The target was the peptide deformylase of Candidatus Coatesbacteria, an enzyme that removes the formyl group from newly made proteins.

Target sequence: MIFKIVIYGDPVLREFAGEVCEFNGELKDLAHNMVETLDYATGLGLAAPQVGISKRVIVVKFPVEGAEIDNDYSVLINPTLTISGENLIMEEGCLSFPEIFAEIPRRRFTEVEAFNISGEPVSGSYEELNARILQHEVDHLNGILFIDRMSKHTRKAIDSKLNELLKVSNKG

The site was a cleft bordered by loops around target Leu44 and Gly93 and a helix carrying Leu129 and His136, with acidic residues along one rim. The binder was a helical miniprotein of 68 residues ending in a loop, here called the tail.

Starting binder: SPSVRAIRRERDRAKGVAVAAKYAPKLKTEADREELRRAAGSGNLYLFFVVLSRLSLENGVSIKENLL

This is the structural model for those sequences.
């Protein structure tokens, strides 16, 4: 099943997502549906709050040993990050912010500890693009949006676009 | 299923080729442009975005894609 991706203004995006305590069929269904949703969007990362589900589940389009759900995607449950290295500035776009793009500083290195959908521990060390993806998606689990990471100048420059998204979200 | 995997692979190749066509002209050298096109042609969208990400940094190119 393909989920509807929620847009900026939906309160779920600002929640602190709940820990997954049961590694059951409902979790497996969520994970497979998030993979299908991300695959349909042709994106590289998705967090459960972006599909209206306030749980600590992320999907990424790169291998995490032991967390692969198919050939192309990995699912991380209850992920925790250790970030390090210099800030790298790159353009980001988020599926919850249509047509909004900005330069975002992210730390160069990320170590992740998480669980797979069977509840088994997994870990990995990533850099640059994959480190950025993990930082972006875990931010969603903490109610942190990429607009919160923008420079003051950049954030002000998109005010009118953000107000338009809020109008659409409030009417939905 | 093998048919679902083939459809995904071809869609990913088509996406990579389309994005490469958008950004390759902004790269400074033919070697960089060829590297990007080769990555797109692989059908591995993850590898393609790794290559695009690196080349964009080296070339000062802004990438405007809703990927996250």
């Amino acid at each position: 099943m393909i989920f509807k991706i929620v847009i900026y203004g939906d309160p779920v995006l600002r929640e602190f997502a709940g820990e997954v305590c049961e590694f059951n069929g409902e979790l497996k269904d969520l994970a497979h549906n998030m993979v299908e949703t991300l695959d349909y969007a042709t994106g590289l990362g998705l967090a459960a709050p972006q599909v209206g589900i306030s749980k600590r589940v992320i999907v990424v389009k790169f291998p995490v040993e032991g967390a692969e759900i198919d050939n192309d995607y990995s699912v991380l449950i209850n992920p925790t990050l250790t970030i390090s290295g210099e800030n790298l500035i790159m353009e980001e776009g988020c599926l919850s912010f249509p047509e909004i793009f900005a330069e975002i500083p992210r730390r160069r290195f990320t170590e992740v500890e998480a669980f797979n959908i069977s509840g088994e521990p997994v870990s990995g060390s990533y850099e640059e693009l994959n480190a950025r993806i993990l930082q972006h998606e875990v931010d969603h689990l903490n109610g942190i949006l990429f607009i919160d990471r923008m420079s003051k100048h950049t954030r002000k420059a998109i005010d009118s676009k953000l107000n338009e998204l809020l109008k659409v979200s409030n009417k939905g | 299923s093998p048919s679902v995997r083939a459809i995904r692979r071809e869609r990913d190749r088509a996406k990579g080729v389309a994005v490469a066509a958008k950004y390759a002209p902004k790269l400074k050298t033919e070697a960089d442009r060829e590297e990007l096109r080769r990555a797109a042609g692989s059908g591995n969208l993850y590898l393609f975005f790794v290559v695009l990400s690196r080349l964009s940094l080296e070339n000062g190119v802004s990438i405007k894609e809703n990927l996250l």

All structures and binding effects described here were computed, and none is an experimental finding. Each variant carried two binder mutations and was compared with the reference, the best design up to that point.

## Variant 1

Ile7Gln changed a first-helix residue with no steady target contact. Leu68Ile changed the terminal residue, which lay against target Leu44, Ile133 and His136. With these mutations, the complex was predicted to form far less readily. No reliable pose emerged. Isoleucine branches nearer the backbone and may have fitted this pocket poorly, although Gln7 could also have contributed.

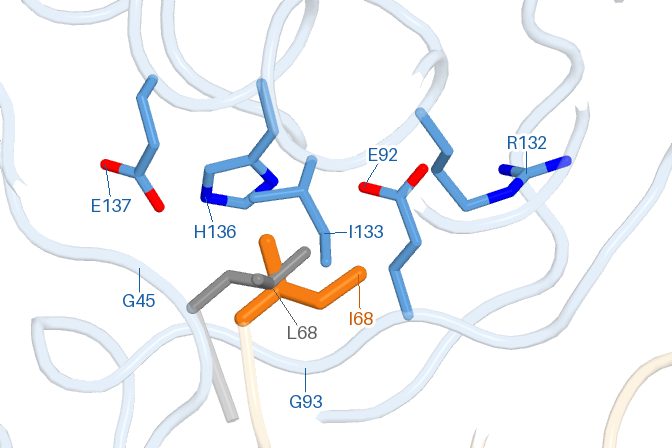
Leu68Ile near target Ile133 and His136, with the old side chain gray, the new one orange and target residues blue. In every panel, a dashed line is a polar contact in that particular model; the text goes by what most predictions agree on, which may be fewer bonds.

## Variant 2

Arg8Phe replaced a first-helix residue that formed salt bridges with target Asp39, Asp70 and Asp72. Glu65Gln altered a tail residue that grazed target Gly93 and Phe101. The predicted effect on binding was a large loss. The binder could not be placed with confidence, plausibly because phenylalanine offered the aspartates no countercharge.

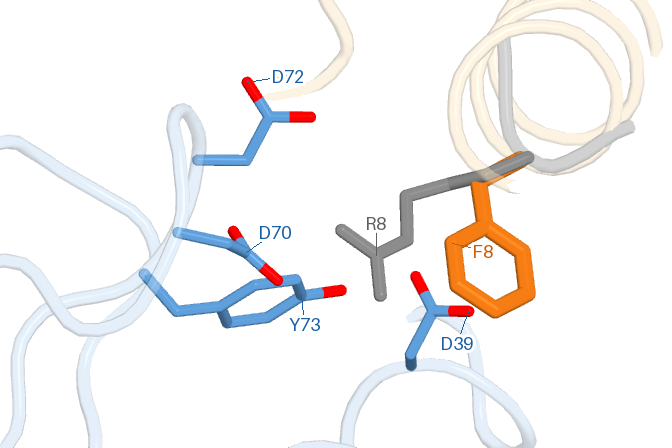
Arg8Phe beside target Asp39, Asp70 and Asp72.

## Variant 3

Tyr46Arg, in the third helix, was paired with Glu65Arg in the tail. The tyrosine had rested on target Lys61 and Phe62 and hydrogen-bonded to Asn130. Owing to these mutations, the modelled interaction was severely undermined. The pose was uncertain, but a positive charge beside target Lys61 may have been repelled.

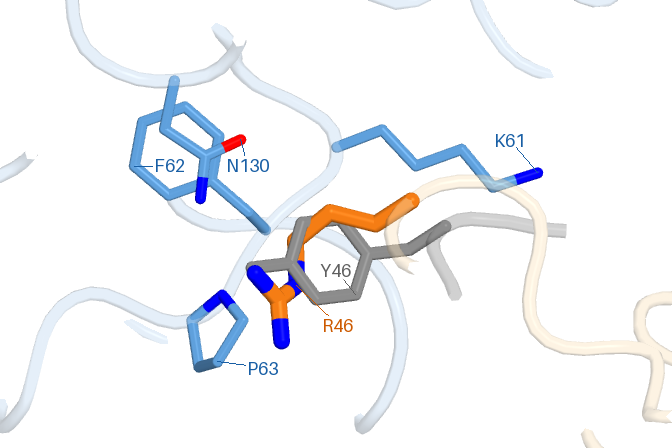
Tyr46Arg near target Lys61, Phe62 and Asn130.

## Variant 4

Tyr46Arg was next combined with Ser62Arg, which replaced a tail serine hydrogen-bonded to target Glu91. This variant's predicted binding was much weaker than that of the reference. Again no dependable pose was found. Suspicion fell on Arg46, shared with the previous variant, though it was never tested alone.

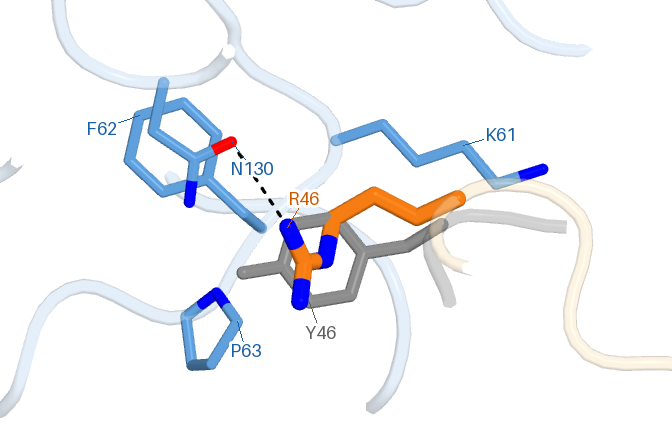
Tyr46Arg with target Lys61, Phe62, Pro63 and Asn130.

## Variant 5

Ser62Arg was joined by Lys64Gly. Both original tail residues engaged target Glu91, the lysine through a salt bridge, and the lysine also leaned on target Phe101. Relative to the reference, the variant was predicted to bind far worse. Its placement was unresolved. Glycine could supply neither charge nor side-chain packing and may have loosened the tail.

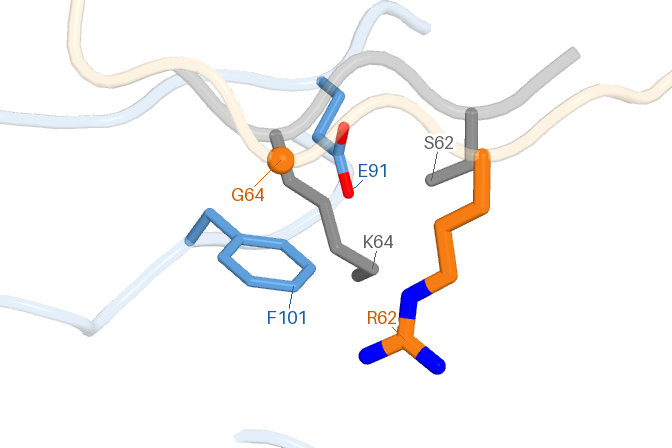
Lys64Gly and Ser62Arg near target Glu91 and Phe101.

## Variant 6

Tyr46Asn shortened the residue touching target Lys61, Phe62 and Asn130, while Ile63Pro changed a tail residue that brushed target Glu91. The complex was predicted to form far more readily, and this variant became the reference.

Asn46 kept the tyrosine's partners and added a hydrogen bond to the backbone of target Lys61. Binder Val50 now met target Leu129, and binder Ser62 bonded to target Glu103, although binder Lys64 lost its salt bridge. A compact amide may have seated the helix better, and proline may have stiffened the tail, but their contributions could not be separated.

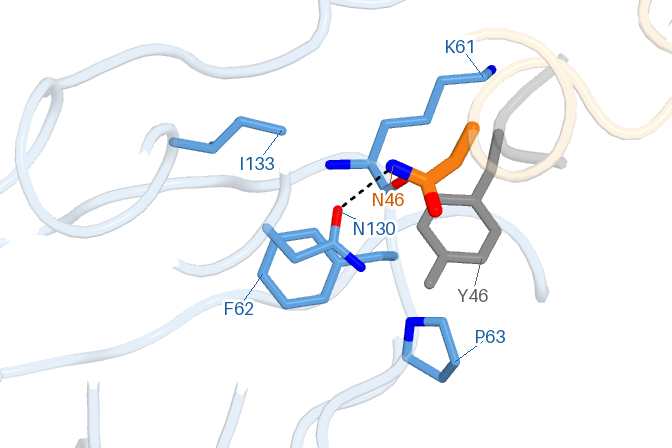
Tyr46Asn among target Lys61, Phe62 and Asn130.

## Variant 7

Ser53Asp altered a third-helix residue resting on target Met90. Leu67Ile altered a tail residue lying against target Gly93, Leu95 and Phe101. The computed result was a large loss of binding. No trustworthy pose was obtained. A charge beside methionine could have been costly, as could branching close to a backbone that had hydrogen-bonded to target Leu44.

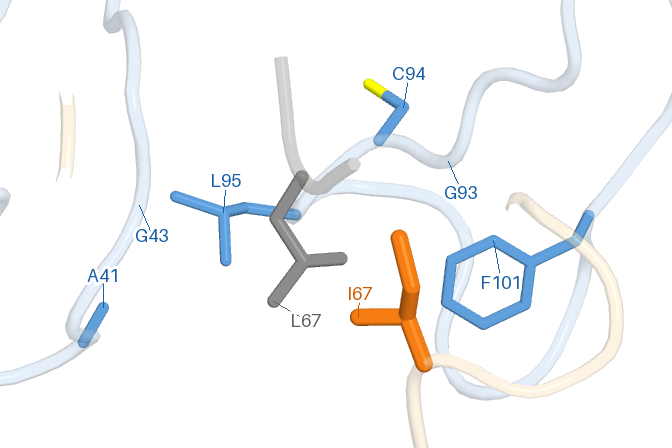
Leu67Ile near target Gly93, Leu95 and Phe101, with the variant laid onto the earlier design's pose.

## Variant 8

Arg8Ile replaced the arginine that paired with the target's aspartates and lay against its Tyr73. Val50Ile enlarged a third-helix residue touching target Leu129. Together they greatly weakened the predicted interaction. Ile50 still met Leu129, but Ile8 scarcely reached target Asp39, and binder Asn46 lost its packing on target Lys61 and Phe62. The missing salt bridges were the likeliest cause.

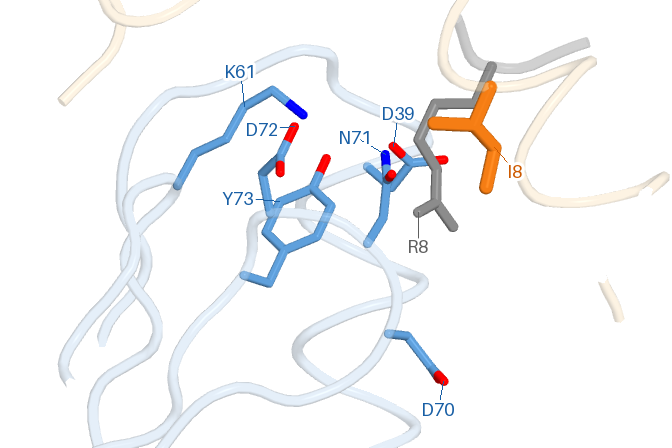
Arg8Ile facing target Asp39, Asp70, Asp72 and Tyr73.

## Variant 9

Arg5Glu reversed a first-helix charge in marginal contact with target Asn71. Lys64Asn shortened the residue lying on target Glu91 and Phe101. Binding of this variant was assessed computationally as weaker than that of the reference. Asn64 kept a backbone hydrogen bond to Glu91 and the contact with Phe101 but no longer packed against Glu91. That loss, or extra negative charge near the acidic rim, may have been responsible.

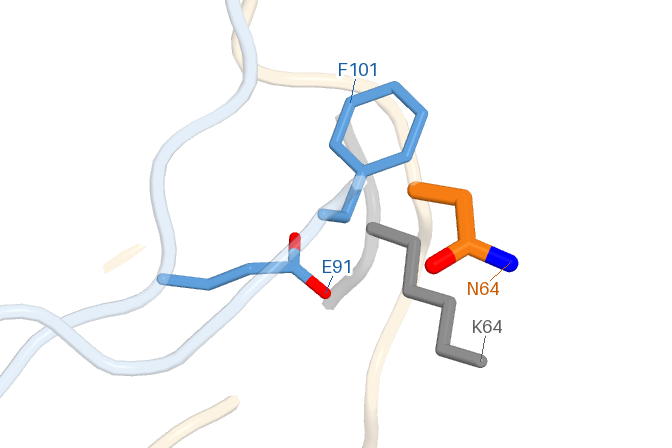
Lys64Asn beside target Glu91 and Phe101.

## Variant 10

Ser62Thr modified the serine bonded to target Glu103, and Pro63Tyr replaced the proline that skimmed target Glu91. Compared with the reference, the variant was expected to bind better, and both mutations were carried forward.

Thr62 lost the hydrogen bond, and Tyr63 only brushed target Met90, Glu91 and Leu129, so their own contacts did not explain the gain. The effect may have been indirect, since binder Lys15 now engaged target Thr42 and binder Asn66 bonded to the backbone of target Cys94.

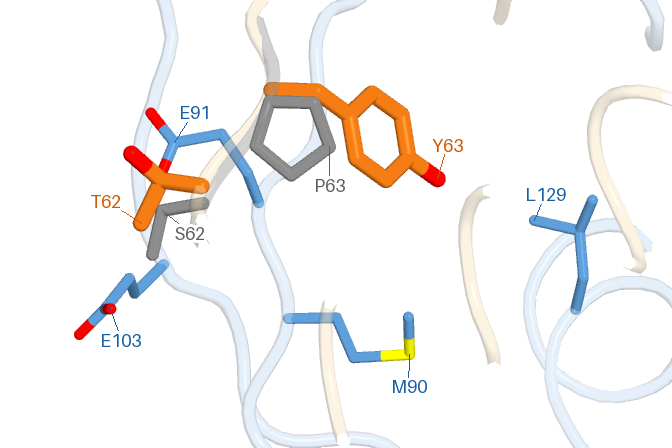
Ser62Thr and Pro63Tyr near target Met90, Glu91, Glu103 and Leu129.

## Variant 11

Glu65Met changed the tail residue that grazed target Gly93 and Phe101. Asn66Ala removed an amide that bonded to the backbone of target Cys94 and rested on Phe101. The modelled complex formed much less readily. Met65 settled against target Met90, Glu91 and Leu129, and Ala66 against Leu44. The tail appeared to have rearranged, and its new packing probably failed to compensate for the lost polar anchor.

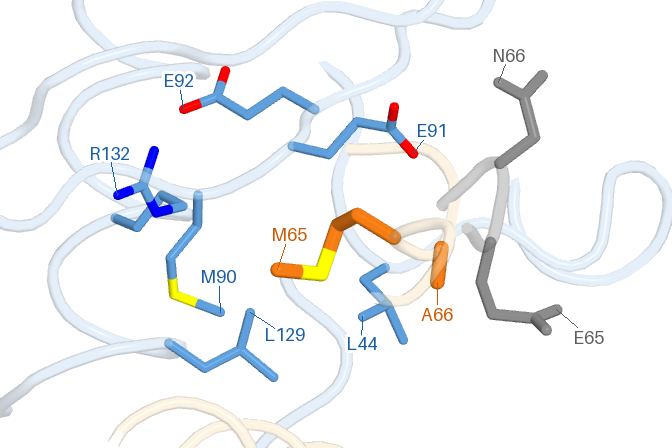
Asn66Ala and Glu65Met near target Leu44, Met90, Glu91 and Leu129, with the old binder laid onto the new pose.

## Variant 12

Asn46Val replaced the amide bonded to target Lys61 and Asn130. Leu67Phe enlarged a residue then packed against target Leu44. The prediction for binding was a large loss. Val46 touched only Lys61, while Phe67 lay against target Gly93, Cys94, Leu95 and Phe101. Binder Arg11 and Lys15 also lost packing on target Thr42. Valine's inability to form side-chain hydrogen bonds, or displacement by the larger ring, could account for the result.

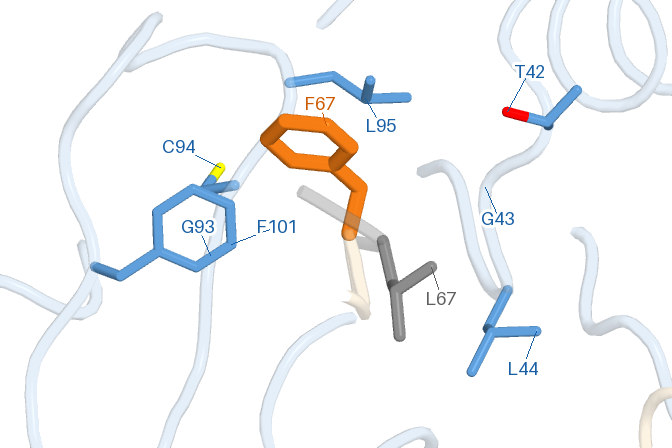
Leu67Phe among target Leu44, Gly93, Cys94, Leu95 and Phe101.

## Variant 13

Arg8Pro replaced the arginine at the target's aspartate cluster, and Tyr63Met changed a residue lightly touching target Met90, Glu91 and Leu129. As a result, the computed interaction was undermined. Pro8 made only faint contact with target Asp39, and Met63 with Glu91. Losing the salt bridges probably mattered most, though the contacts did not explain why a helix-disrupting proline accompanied a smaller setback than isoleucine had.

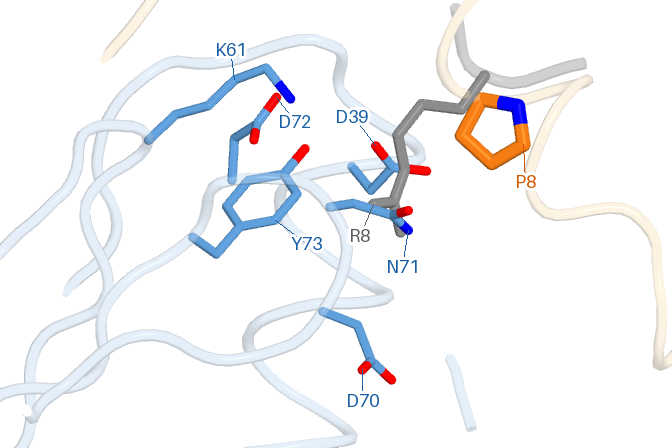
Arg8Pro opposite target Asp39, Asp70 and Asp72.

## Variant 14

Arg5Leu and Arg8Asn replaced two first-helix arginines, one grazing target Asn71 and the other paired with the aspartates. Here predicted binding was far weaker than that of the reference. Leu5 remained peripheral, and Asn8 hardly reached target Asp39. Polarity alone seemed insufficient at position 8, where arginine had provided both length and charge.

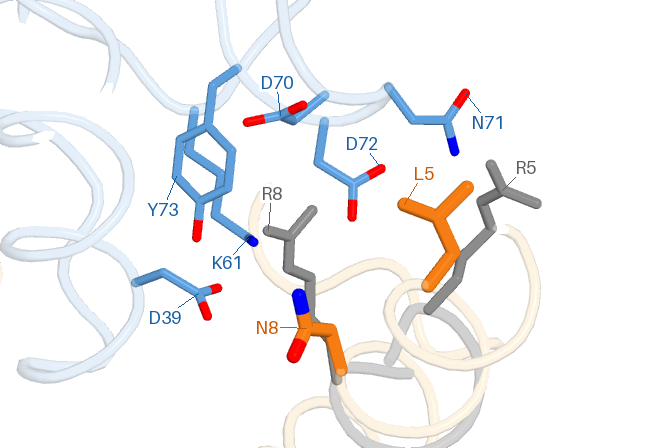
Arg8Asn and Arg5Leu near target Asp39, Asp70, Asn71 and Asp72.

## Variant 15

Asn46Ala truncated the residue bonded to target Lys61 and Asn130, and Glu65Tyr placed a ring where glutamate had skirted target Gly93 and Phe101. Relative to the reference, the variant was predicted to bind far worse. Ala46 retained only its contact with target Phe62, and Tyr65 merely brushed target Leu44 and Phe101. As with valine, the loss suggested that position 46 needed hydrogen bonds as well as a modest size.

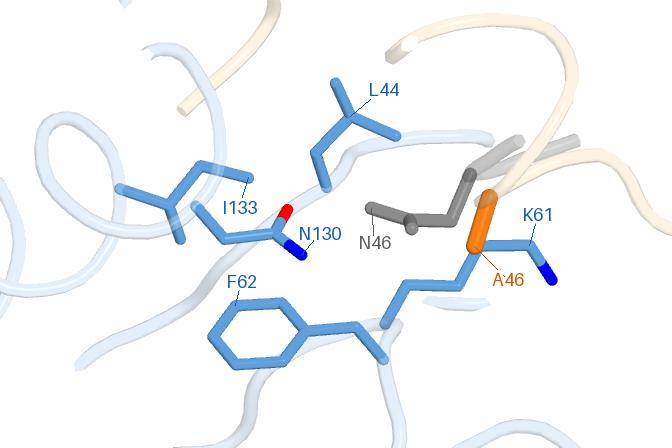
Asn46Ala near target Lys61, Phe62 and Asn130.

## Variant 16

Arg5Leu, at the residue grazing target Asn71, was combined with Ser53Tyr, at a serine then resting on target Leu129. The complex was predicted to form more readily, and the variant became the reference.

Tyr53 spread across target Met90, Glu128, Leu129 and Arg132 and hydrogen-bonded to Arg132. Binder Arg9 gained a salt bridge with target Asp72, while Leu5 stayed marginal. The tyrosine was the more plausible source of the gain, though it was not isolated. Its ring could cover a largely nonpolar patch that serine left open and that aspartate would suit poorly.

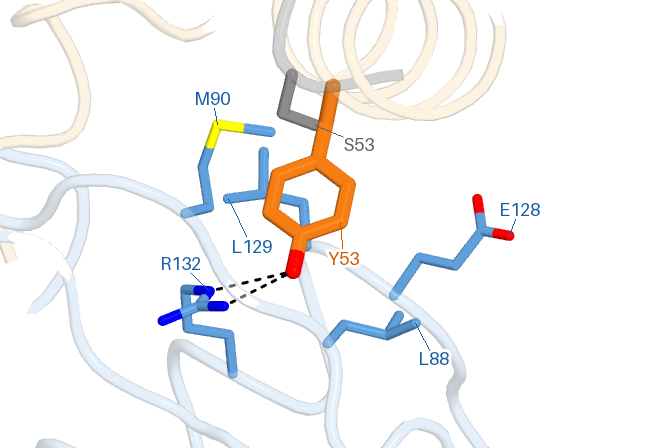
Ser53Tyr against target Met90, Glu128, Leu129 and Arg132.

## The final design and the target's preferences

Variant 16 was the best overall, with a confidently modelled interface and far better predicted binding than the starting binder. It differed from the start by Arg5Leu, Tyr46Asn, Ser53Tyr, Ser62Thr and Ile63Tyr.

Final binder: SPSVLAIRRERDRAKGVAVAAKYAPKLKTEADREELRRAAGSGNLNLFFVVLYRLSLENGVTYKENLL

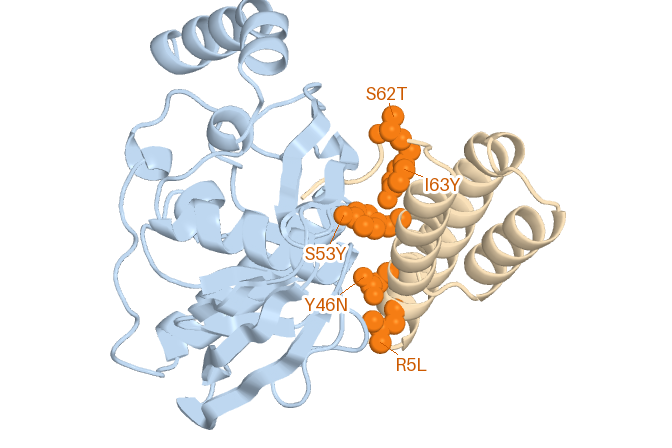
The whole final complex, with the target pale blue, the binder pale orange and side chains that differ from the start shown as orange spheres.

On the binder's first helix, the predictions favored a long, positive side chain at position 8 to meet target Asp39, Asp70 and Asp72, supported by Arg9 and Arg11. On the third helix, they favored a small, neutral amide at position 46 to bond with target Lys61 and Asn130, and tyrosine at position 53 to cover target Met90 and Leu129 and reach Arg132.

In the tail, the favored designs kept Lys64 against target Glu91 and Phe101, and Asn66 bonded to the target backbone. Leu67 and Leu68 filled the cleft, their own backbones pairing with target Leu44, Gly93 and Leu95.

The predictions argued against uncharged residues at binder position 8, arginine or nonpolar residues at 46, aspartate at 53, arginine at 62, shorter side chains at 64 or 66, and reshaping the terminal leucines. Every variant that replaced binder Glu65 also fared far worse, which its sparse contacts did not explain. Because mutations always came in pairs, each preference remained an inference, best supported where several substitutions agreed, as at positions 8 and 46.